# Redesigning a minibinder against an AraC effector-binding domain

A tyrosine on one of the target's helices sat at the heart of this site, touched by two binder helices at once. The target was an AraC effector-binding domain-containing protein from Gammaproteobacteria, and the binder was a 75-residue miniprotein. All structures and binding outcomes here were computed, and none was measured.

Target sequence: MKHRILELPAFDLVGMEFKPASDGSIRALWQRFLPQAPQLANRTDAQVLYGLCTHDERGEFRYIAGAQVSPAEVPPGMLQIRVPAQKYAVFVHRGTVDEMPDSFQRIYSELLALRGLEPRQAPAFERYDEHFKGPDDPASEVELYIPVY

Starting binder: MRDIEEFWRRLREVGGGGYMSEEEKRELYDMLREMAREVEREAPNMSPEERRRAMTQIYPAKMVLFLYYYLFNPQ

Computed backbone of the complex, before any changes:
Amino acid sequence: MKHRILELPAFDLVGMEFKPASDGSIRALWQRFLPQAPQLANRTDAQVLYGLCTHDERGEFRYIAGAQVSPAEVPPGMLQIRVPAQKYAVFVHRGTVDEMPDSFQRIYSELLALRGLEPRQAPAFERYDEHFKGPDDPASEVELYIPVY
Amino acid sequence: MRDIEEFWRRLREVGGGGYMSEEEKRELYDMLREMAREVEREAPNMSPEERRRAMTQIYPAKMVLFLYYYLFNPQ
Repeated sequence: MKHRILELPAFDLVGMEFKPASDGSIRALWQRFLPQAPQLANRTDAQVLYGLCTHDERGEFRYIAGAQVSPAEVPPGMLQIRVPAQKYAVFVHRGTVDEMPDSFQRIYSELLALRGLEPRQAPAFERYDEHFKGPDDPASEVELYIPVY
Repeated sequence: MRDIEEFWRRLREVGGGGYMSEEEKRELYDMLREMAREVEREAPNMSPEERRRAMTQIYPAKMVLFLYYYLFNPQ
């Protein structure tokens, strides 16, 4: 799994947070969010969606399905979150969404260390663009942005 | 750390089965919680770099376990 290094400026997402008790799965969250994404008036890239892996002040993980926006009023049932300016190691997951945790596992348990990279305790994210062919298509590609020092 | 390598090995075995029971999820979270508690107990005897490196191993493991929990096994 190849990687490239990329620094991004801060950007804003609007989306829906995973609620384990009501959604049950991250896939169900996406089913809830996807119909709403085209209707976001302030969305800055109609072709791109994000899965943000972040945490609360207690260190508990939060997952947000979202789209990049210019700042504006947040629709009911959604939240806005700022992703800070950050350096990333960007890996490409090739396969189904159900295989994606294996890619994250390999990156964090093996690849970062082999390549002299150190992960930061900062938001990581999945970036879905035109190379994403659907969650169950093995030809799908998803970019995985890993915050690094 | 030896314990973090055992965590990754265990996670691959459980996750590779296509689902993860509630007991397996709890056991893996307990492993990470105990590793974090050990770092806190040993903190007075660790350099700042040693502590940062230990937490750098634990934090992404928690994230990956979360993803396995909610992507593979949405029970």

That tyrosine was the target's Tyr108. The binder's helix 3 made most of the interface, running from target Glu118 past Tyr108 and Phe104 to Ile26, while helix 1 contributed Trp8 and Arg12. Each mutant was built on the current lead, the best design up to that point, and compared with it.

## L71F

The binder's Leu71, late in helix 3, rested on target Ile26 and Pro101. The predicted binding outlook for L71F was positive, and it was carried forward. Phenylalanine kept those partners and also reached target Val97 and Met100, so the larger ring probably filled this hydrophobic pocket better.

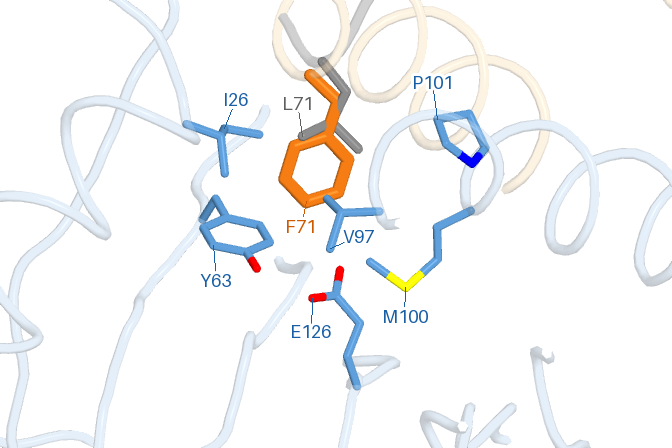
L71F with target Ile26, Val97, Met100 and Pro101, showing the old side chain in gray, the new one in orange and target residues in blue. The close-ups each come from a single predicted structure, whose polar contacts are dashed; the description keeps to bonds found in a majority of the models.

## L67A and F71G

On the same helix, Leu67 touched target Cys53, Tyr63, Pro101 and Phe104, while Phe71 occupied its pocket. Predicted binding after L67A and F71G was far worse than that of the current lead.

Alanine kept only Pro101 and Phe104, glycine merely grazed the target, and the binder shifted, pulling its Trp8 off target Gln105 and Tyr108. Lost hydrophobic bulk was the likely cause, though the blame could not be divided between the changes.

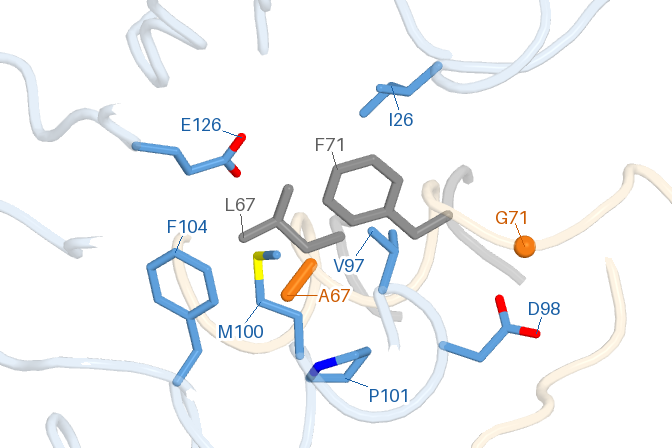
L67A and F71G with target Ile26, Val97, Pro101 and Phe104.

## F72R

Phe72, at the end of helix 3, lay against target Asp98 and Pro101. The modelled interaction of the F72R mutant gained strength over the current lead, and the change was kept. Arginine hydrogen-bonded to the Asp98 backbone and formed a salt bridge with target Asp102. This acidic rim apparently suited a positive charge better than an aromatic ring.

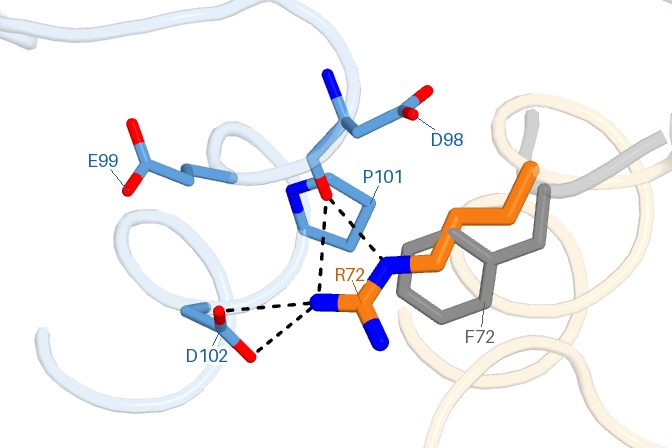
F72R with target Asp98, Glu99, Pro101 and Asp102.

## P60N and F66D

Within helix 3, Pro60 touched target Tyr108, and Phe66 touched target Pro20 and Phe61. Placed in the current lead, P60N and F66D shifted predicted binding favorably, and both were retained.

Asn60 stayed on Tyr108, Asp66 kept only Phe61, and the binder's Arg53 gained a salt bridge with target Glu118. Removing a mid-helix proline may have let the helix settle better, but neither change was tested alone.

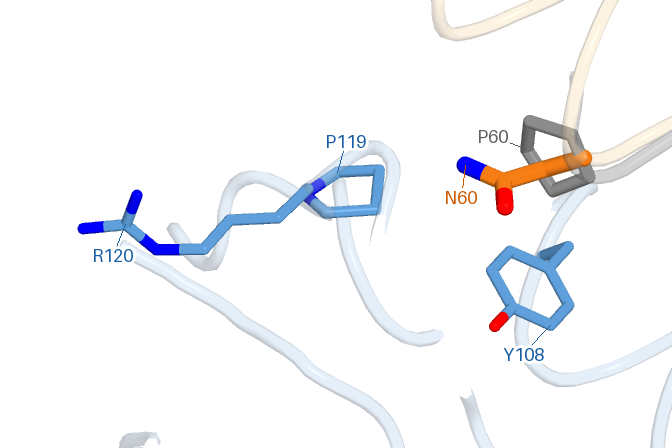
P60N with target Tyr108, Pro119 and Arg120.

## V64M

Val64 sat in the middle of helix 3, against target Phe104, Gln105 and Tyr108. According to the structural model, V64M decreased binding, so valine stayed. Methionine had the same partners, but the binder's Met63 lost target Tyr108 and its Leu67 lost target Pro101. The longer side chain probably crowded a snug spot and displaced its neighbors.

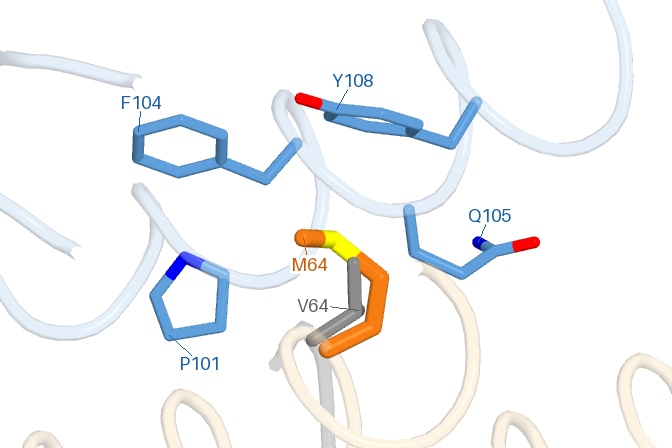
V64M with target Phe104, Gln105 and Tyr108.

## Y70F

Late in helix 3, Tyr70 contacted target Phe18, Pro20, Ile26 and Phe61, with a backbone hydrogen bond to Ile26. The computed binding outlook for Y70F was neutral, and it was not adopted. Every contact survived, suggesting that the hydroxyl added little.

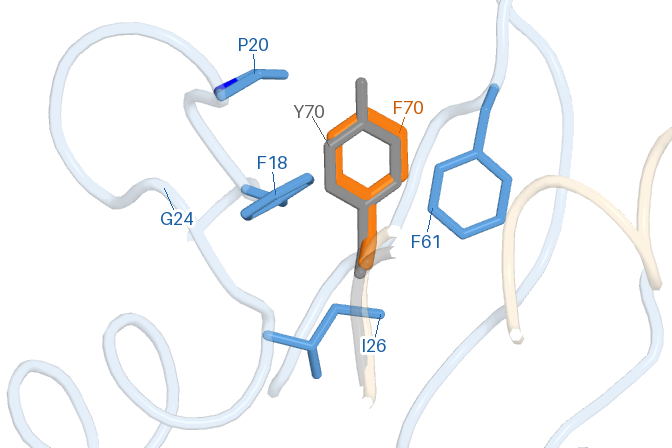
Y70F with target Phe18, Pro20, Ile26 and Phe61.

## N73P

Asn73, in the loop after helix 3, only brushed target Ser25. Predicted binding after N73P was on par with the current lead, which remained in place. Proline settled against Ser25, but this peripheral contact seemed to count for little.

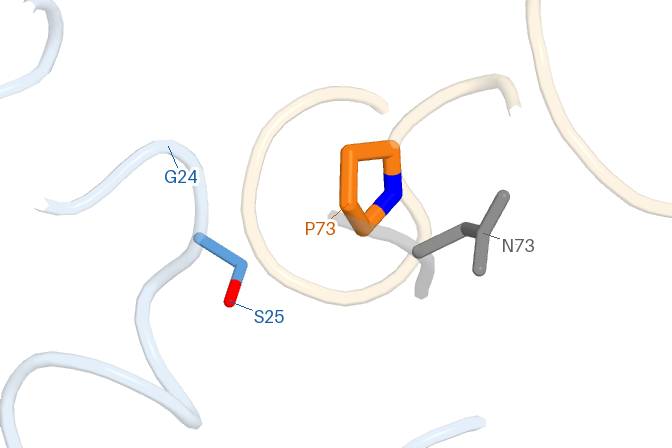
N73P with target Gly24 and Ser25.

## Y59S

Tyr59 in helix 3 lay against target His55 and Gln121 and hydrogen-bonded to His55. The modelled interaction of the Y59S mutant kept the strength of the current lead, without displacing it. Serine gave up His55 and hydrogen-bonded to Gln121, so the ring appeared dispensable.

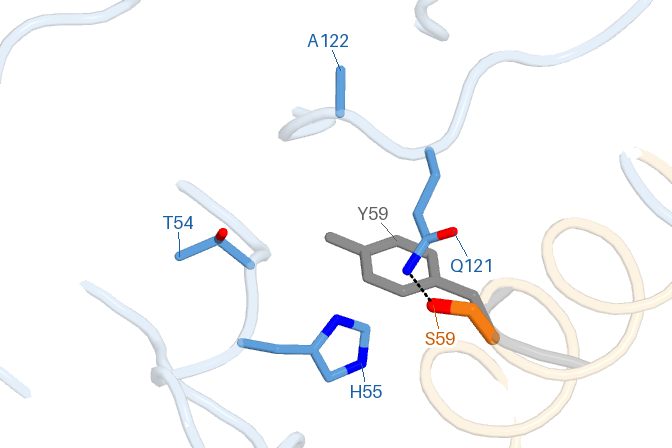
Y59S with target His55 and Gln121.

## G15A and Y59S

This mutant changed Gly15 in helix 1, which had no stable target contact, along with Tyr59 beside target His55 and Gln121. Together, G15A and Y59S left predicted binding where it was, and neither was kept. Serine again bonded to Gln121. Alanine generally favors helices more than glycine does, but it found no target partner here.

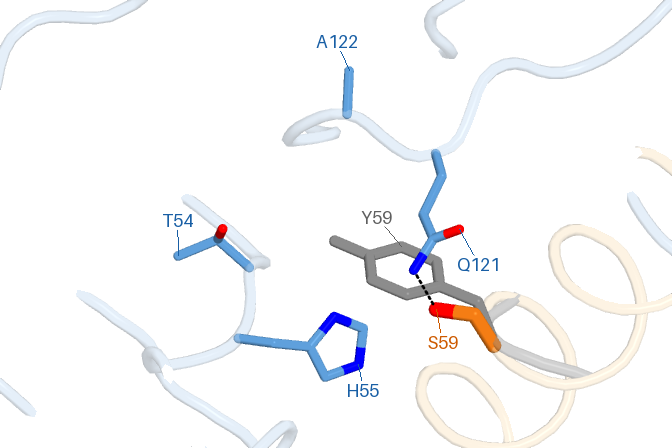
Y59S with target Thr54, His55, Gln121 and Ala122.

## M63L

Met63, midway along helix 3, reached target Cys53, Tyr108 and Ala124. In the structural model, M63L left binding essentially unaffected, so methionine remained. Leucine kept Cys53 and exchanged the others for target Thr54, His55 and Phe61, apparently an even trade between nonpolar side chains.

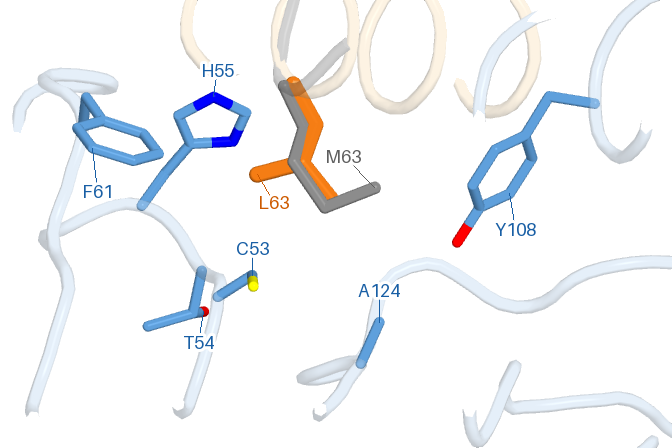
M63L with target Cys53, His55, Phe61, Tyr108 and Ala124.

## R33L

Arg33 in helix 2 had no lasting contact with the target. The predicted binding outlook for R33L was neutral, and it was set aside. Leucine made no steady contact either, which probably explained the indifference.

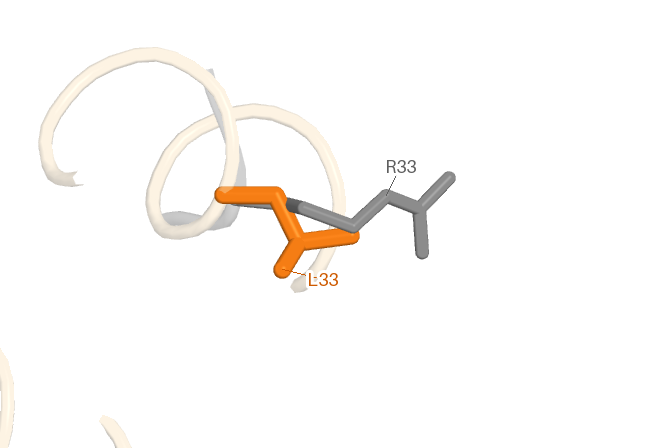
R33L, with no target residue close enough to be drawn.

## Y59E and N60D

In helix 3, Tyr59 touched target His55 and Gln121, and Asn60 touched target Tyr108. Computed binding after Y59E and N60D was far worse than that of the current lead.

Glu59 bonded to Gln121 and Asp60 stayed on Tyr108, but the binder's Val64 lost Tyr108. Hydrogen bonds from its Arg12 to target Gln105 and its Lys62 to target Gly59 also disappeared. Adjacent acids may have been costly to bury, or repelled by target Glu118, though either change could have been responsible.

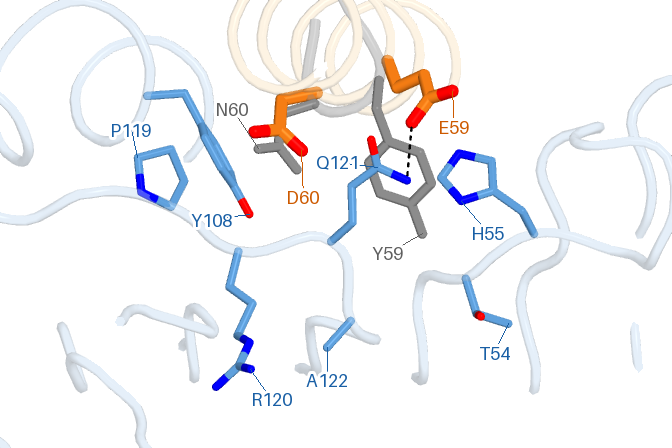
Y59E and N60D with target His55, Tyr108, Arg120 and Gln121.

## R37E and Y59S

Arg37 in helix 2 had no steady target partner, while Tyr59 lay on target His55 and Gln121. The R37E and Y59S mutant was predicted to keep the strength of the current lead and was not carried forward. Serine bonded to Gln121 as before, and the charge reversal was probably too remote to matter.

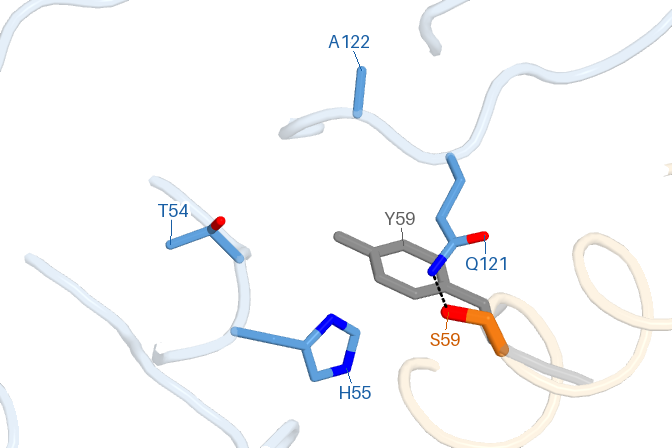
Y59S with target Thr54, His55, Gln121 and Ala122.

## K62L

Lys62 in helix 3 hydrogen-bonded to the backbone of target Gly59. Placed in the current lead, K62L left predicted binding about where it was, so lysine stayed. Leucine lost that bond and leaned on target His55. Either the contacts were comparable or neither mattered much.

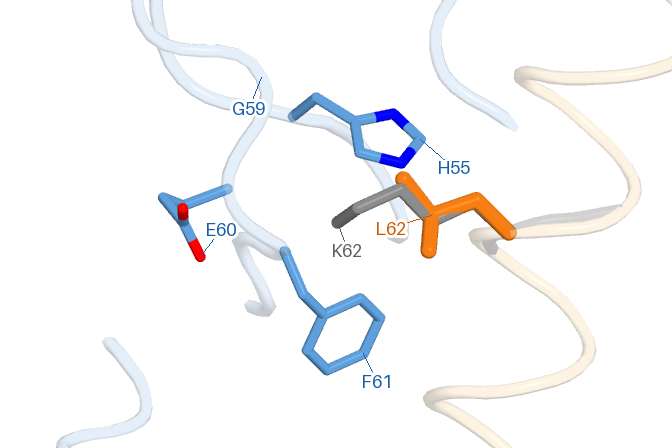
K62L with target His55, Gly59, Glu60 and Phe61.

## Y59Q

Here glutamine replaced Tyr59, the partner of target His55 and Gln121. According to the structural model, Y59Q made no real difference to binding, and it was not retained. Glutamine touched Gln121 without a hydrogen bond, suggesting that this position did not need one.

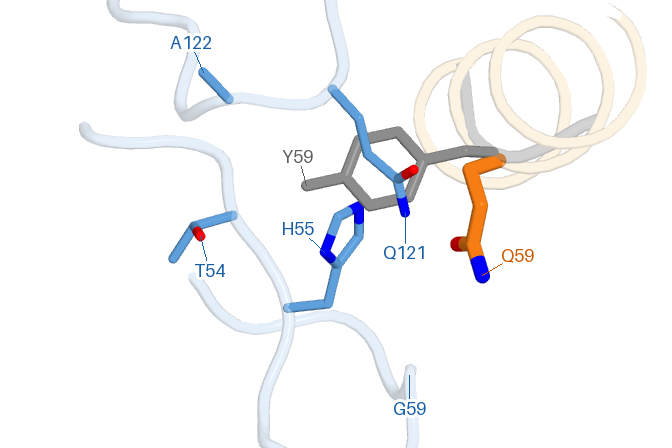
Y59Q with target His55, Gly59 and Gln121.

## F71P

In the current lead, the binder's Phe71 nestled among target Ile26, Tyr63, Val97, Pro101 and Glu126. The predicted binding outlook for F71P was negative, and phenylalanine stayed.

Proline made backbone hydrogen bonds with target Ile26 and Arg27 but gave up the ring's packing. The binder's Tyr70 lost its bond to Ile26, and its Arg72 lost target Asp98. An emptied pocket and a distorted helix end were both plausible causes.

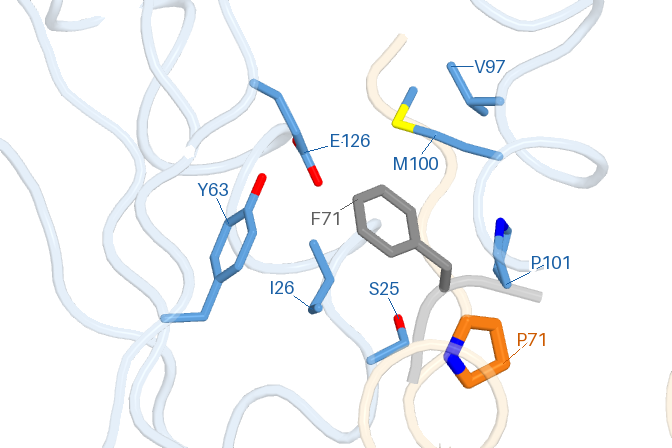
F71P with target Ile26, Tyr63, Val97, Pro101 and Glu126.

## Y59S and K62M

This pair replaced Tyr59, which touched target His55 and Gln121, and Lys62, which bonded to target Gly59. Predicted binding after Y59S and K62M was on par with the current lead, and neither was adopted. Serine bonded to Gln121 while methionine found no stable partner, so the lysine's bond also looked expendable.

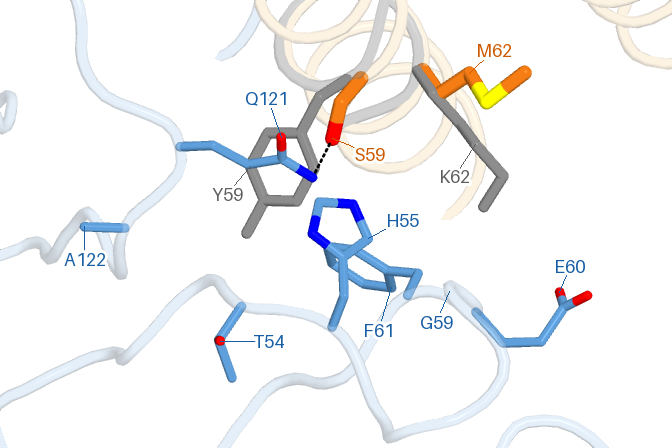
Y59S and K62M with target His55, Gly59 and Gln121.

## Y59R

Arginine took the place of Tyr59 beside target His55 and Gln121. The modelled interaction of the Y59R mutant kept the strength of the current lead, which stayed unchanged. Arginine hydrogen-bonded to both residues, while the binder's Thr56 lost target Pro119. The extra bonding brought no evident benefit at this apparently permissive position.

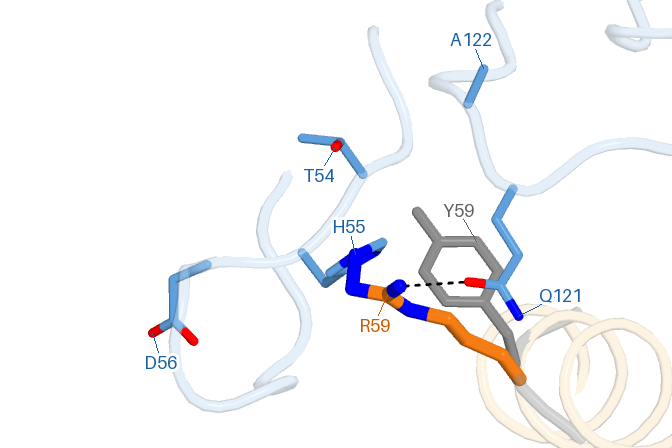
Y59R with target His55, Asp56 and Gln121.

## What the target wanted from a binder

The best design overall combined L71F, F72R, P60N and F66D. Its predicted binding was far better than that of the starting design, and its interface was modelled with confidence.

Final binder: MRDIEEFWRRLREVGGGGYMSEEEKRELYDMLREMAREVEREAPNMSPEERRRAMTQIYNAKMVLDLYYYFRNPQ

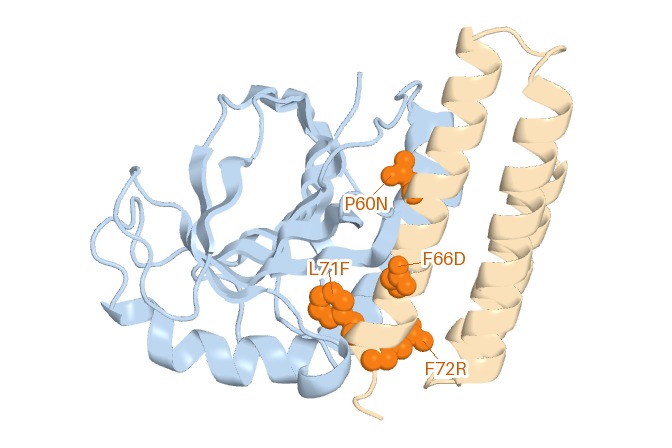
The final complex, with the target in pale blue, the binder in pale orange and side chains that differ from the start as orange spheres.

The predictions favored a closely fitted nonpolar face on helix 3. That meant phenylalanine at binder position 71 for the pocket by target Ile26 and Val97, compact valine at 64 against target Phe104 and Tyr108, methionine or leucine at 63, and either aromatic tested at 70. Leucine at 67 probably mattered too, though it was never changed alone.

At the rim, the predictions favored arginine at binder position 72, facing target Asp102. Asn60 and Asp66 were supported only as a pair. The binder's Trp8, Arg12, Arg52, Arg53, Thr56 and Tyr68 also contacted the target but were never varied. Binder position 59 accepted serine, glutamine or arginine, and 62, 73 and the helix 2 positions tested were similarly tolerant.

The changes to avoid, by these predictions, were stripping binder positions 67 and 71 together, putting proline at 71, lengthening 64 to methionine, and placing acids at both 59 and 60.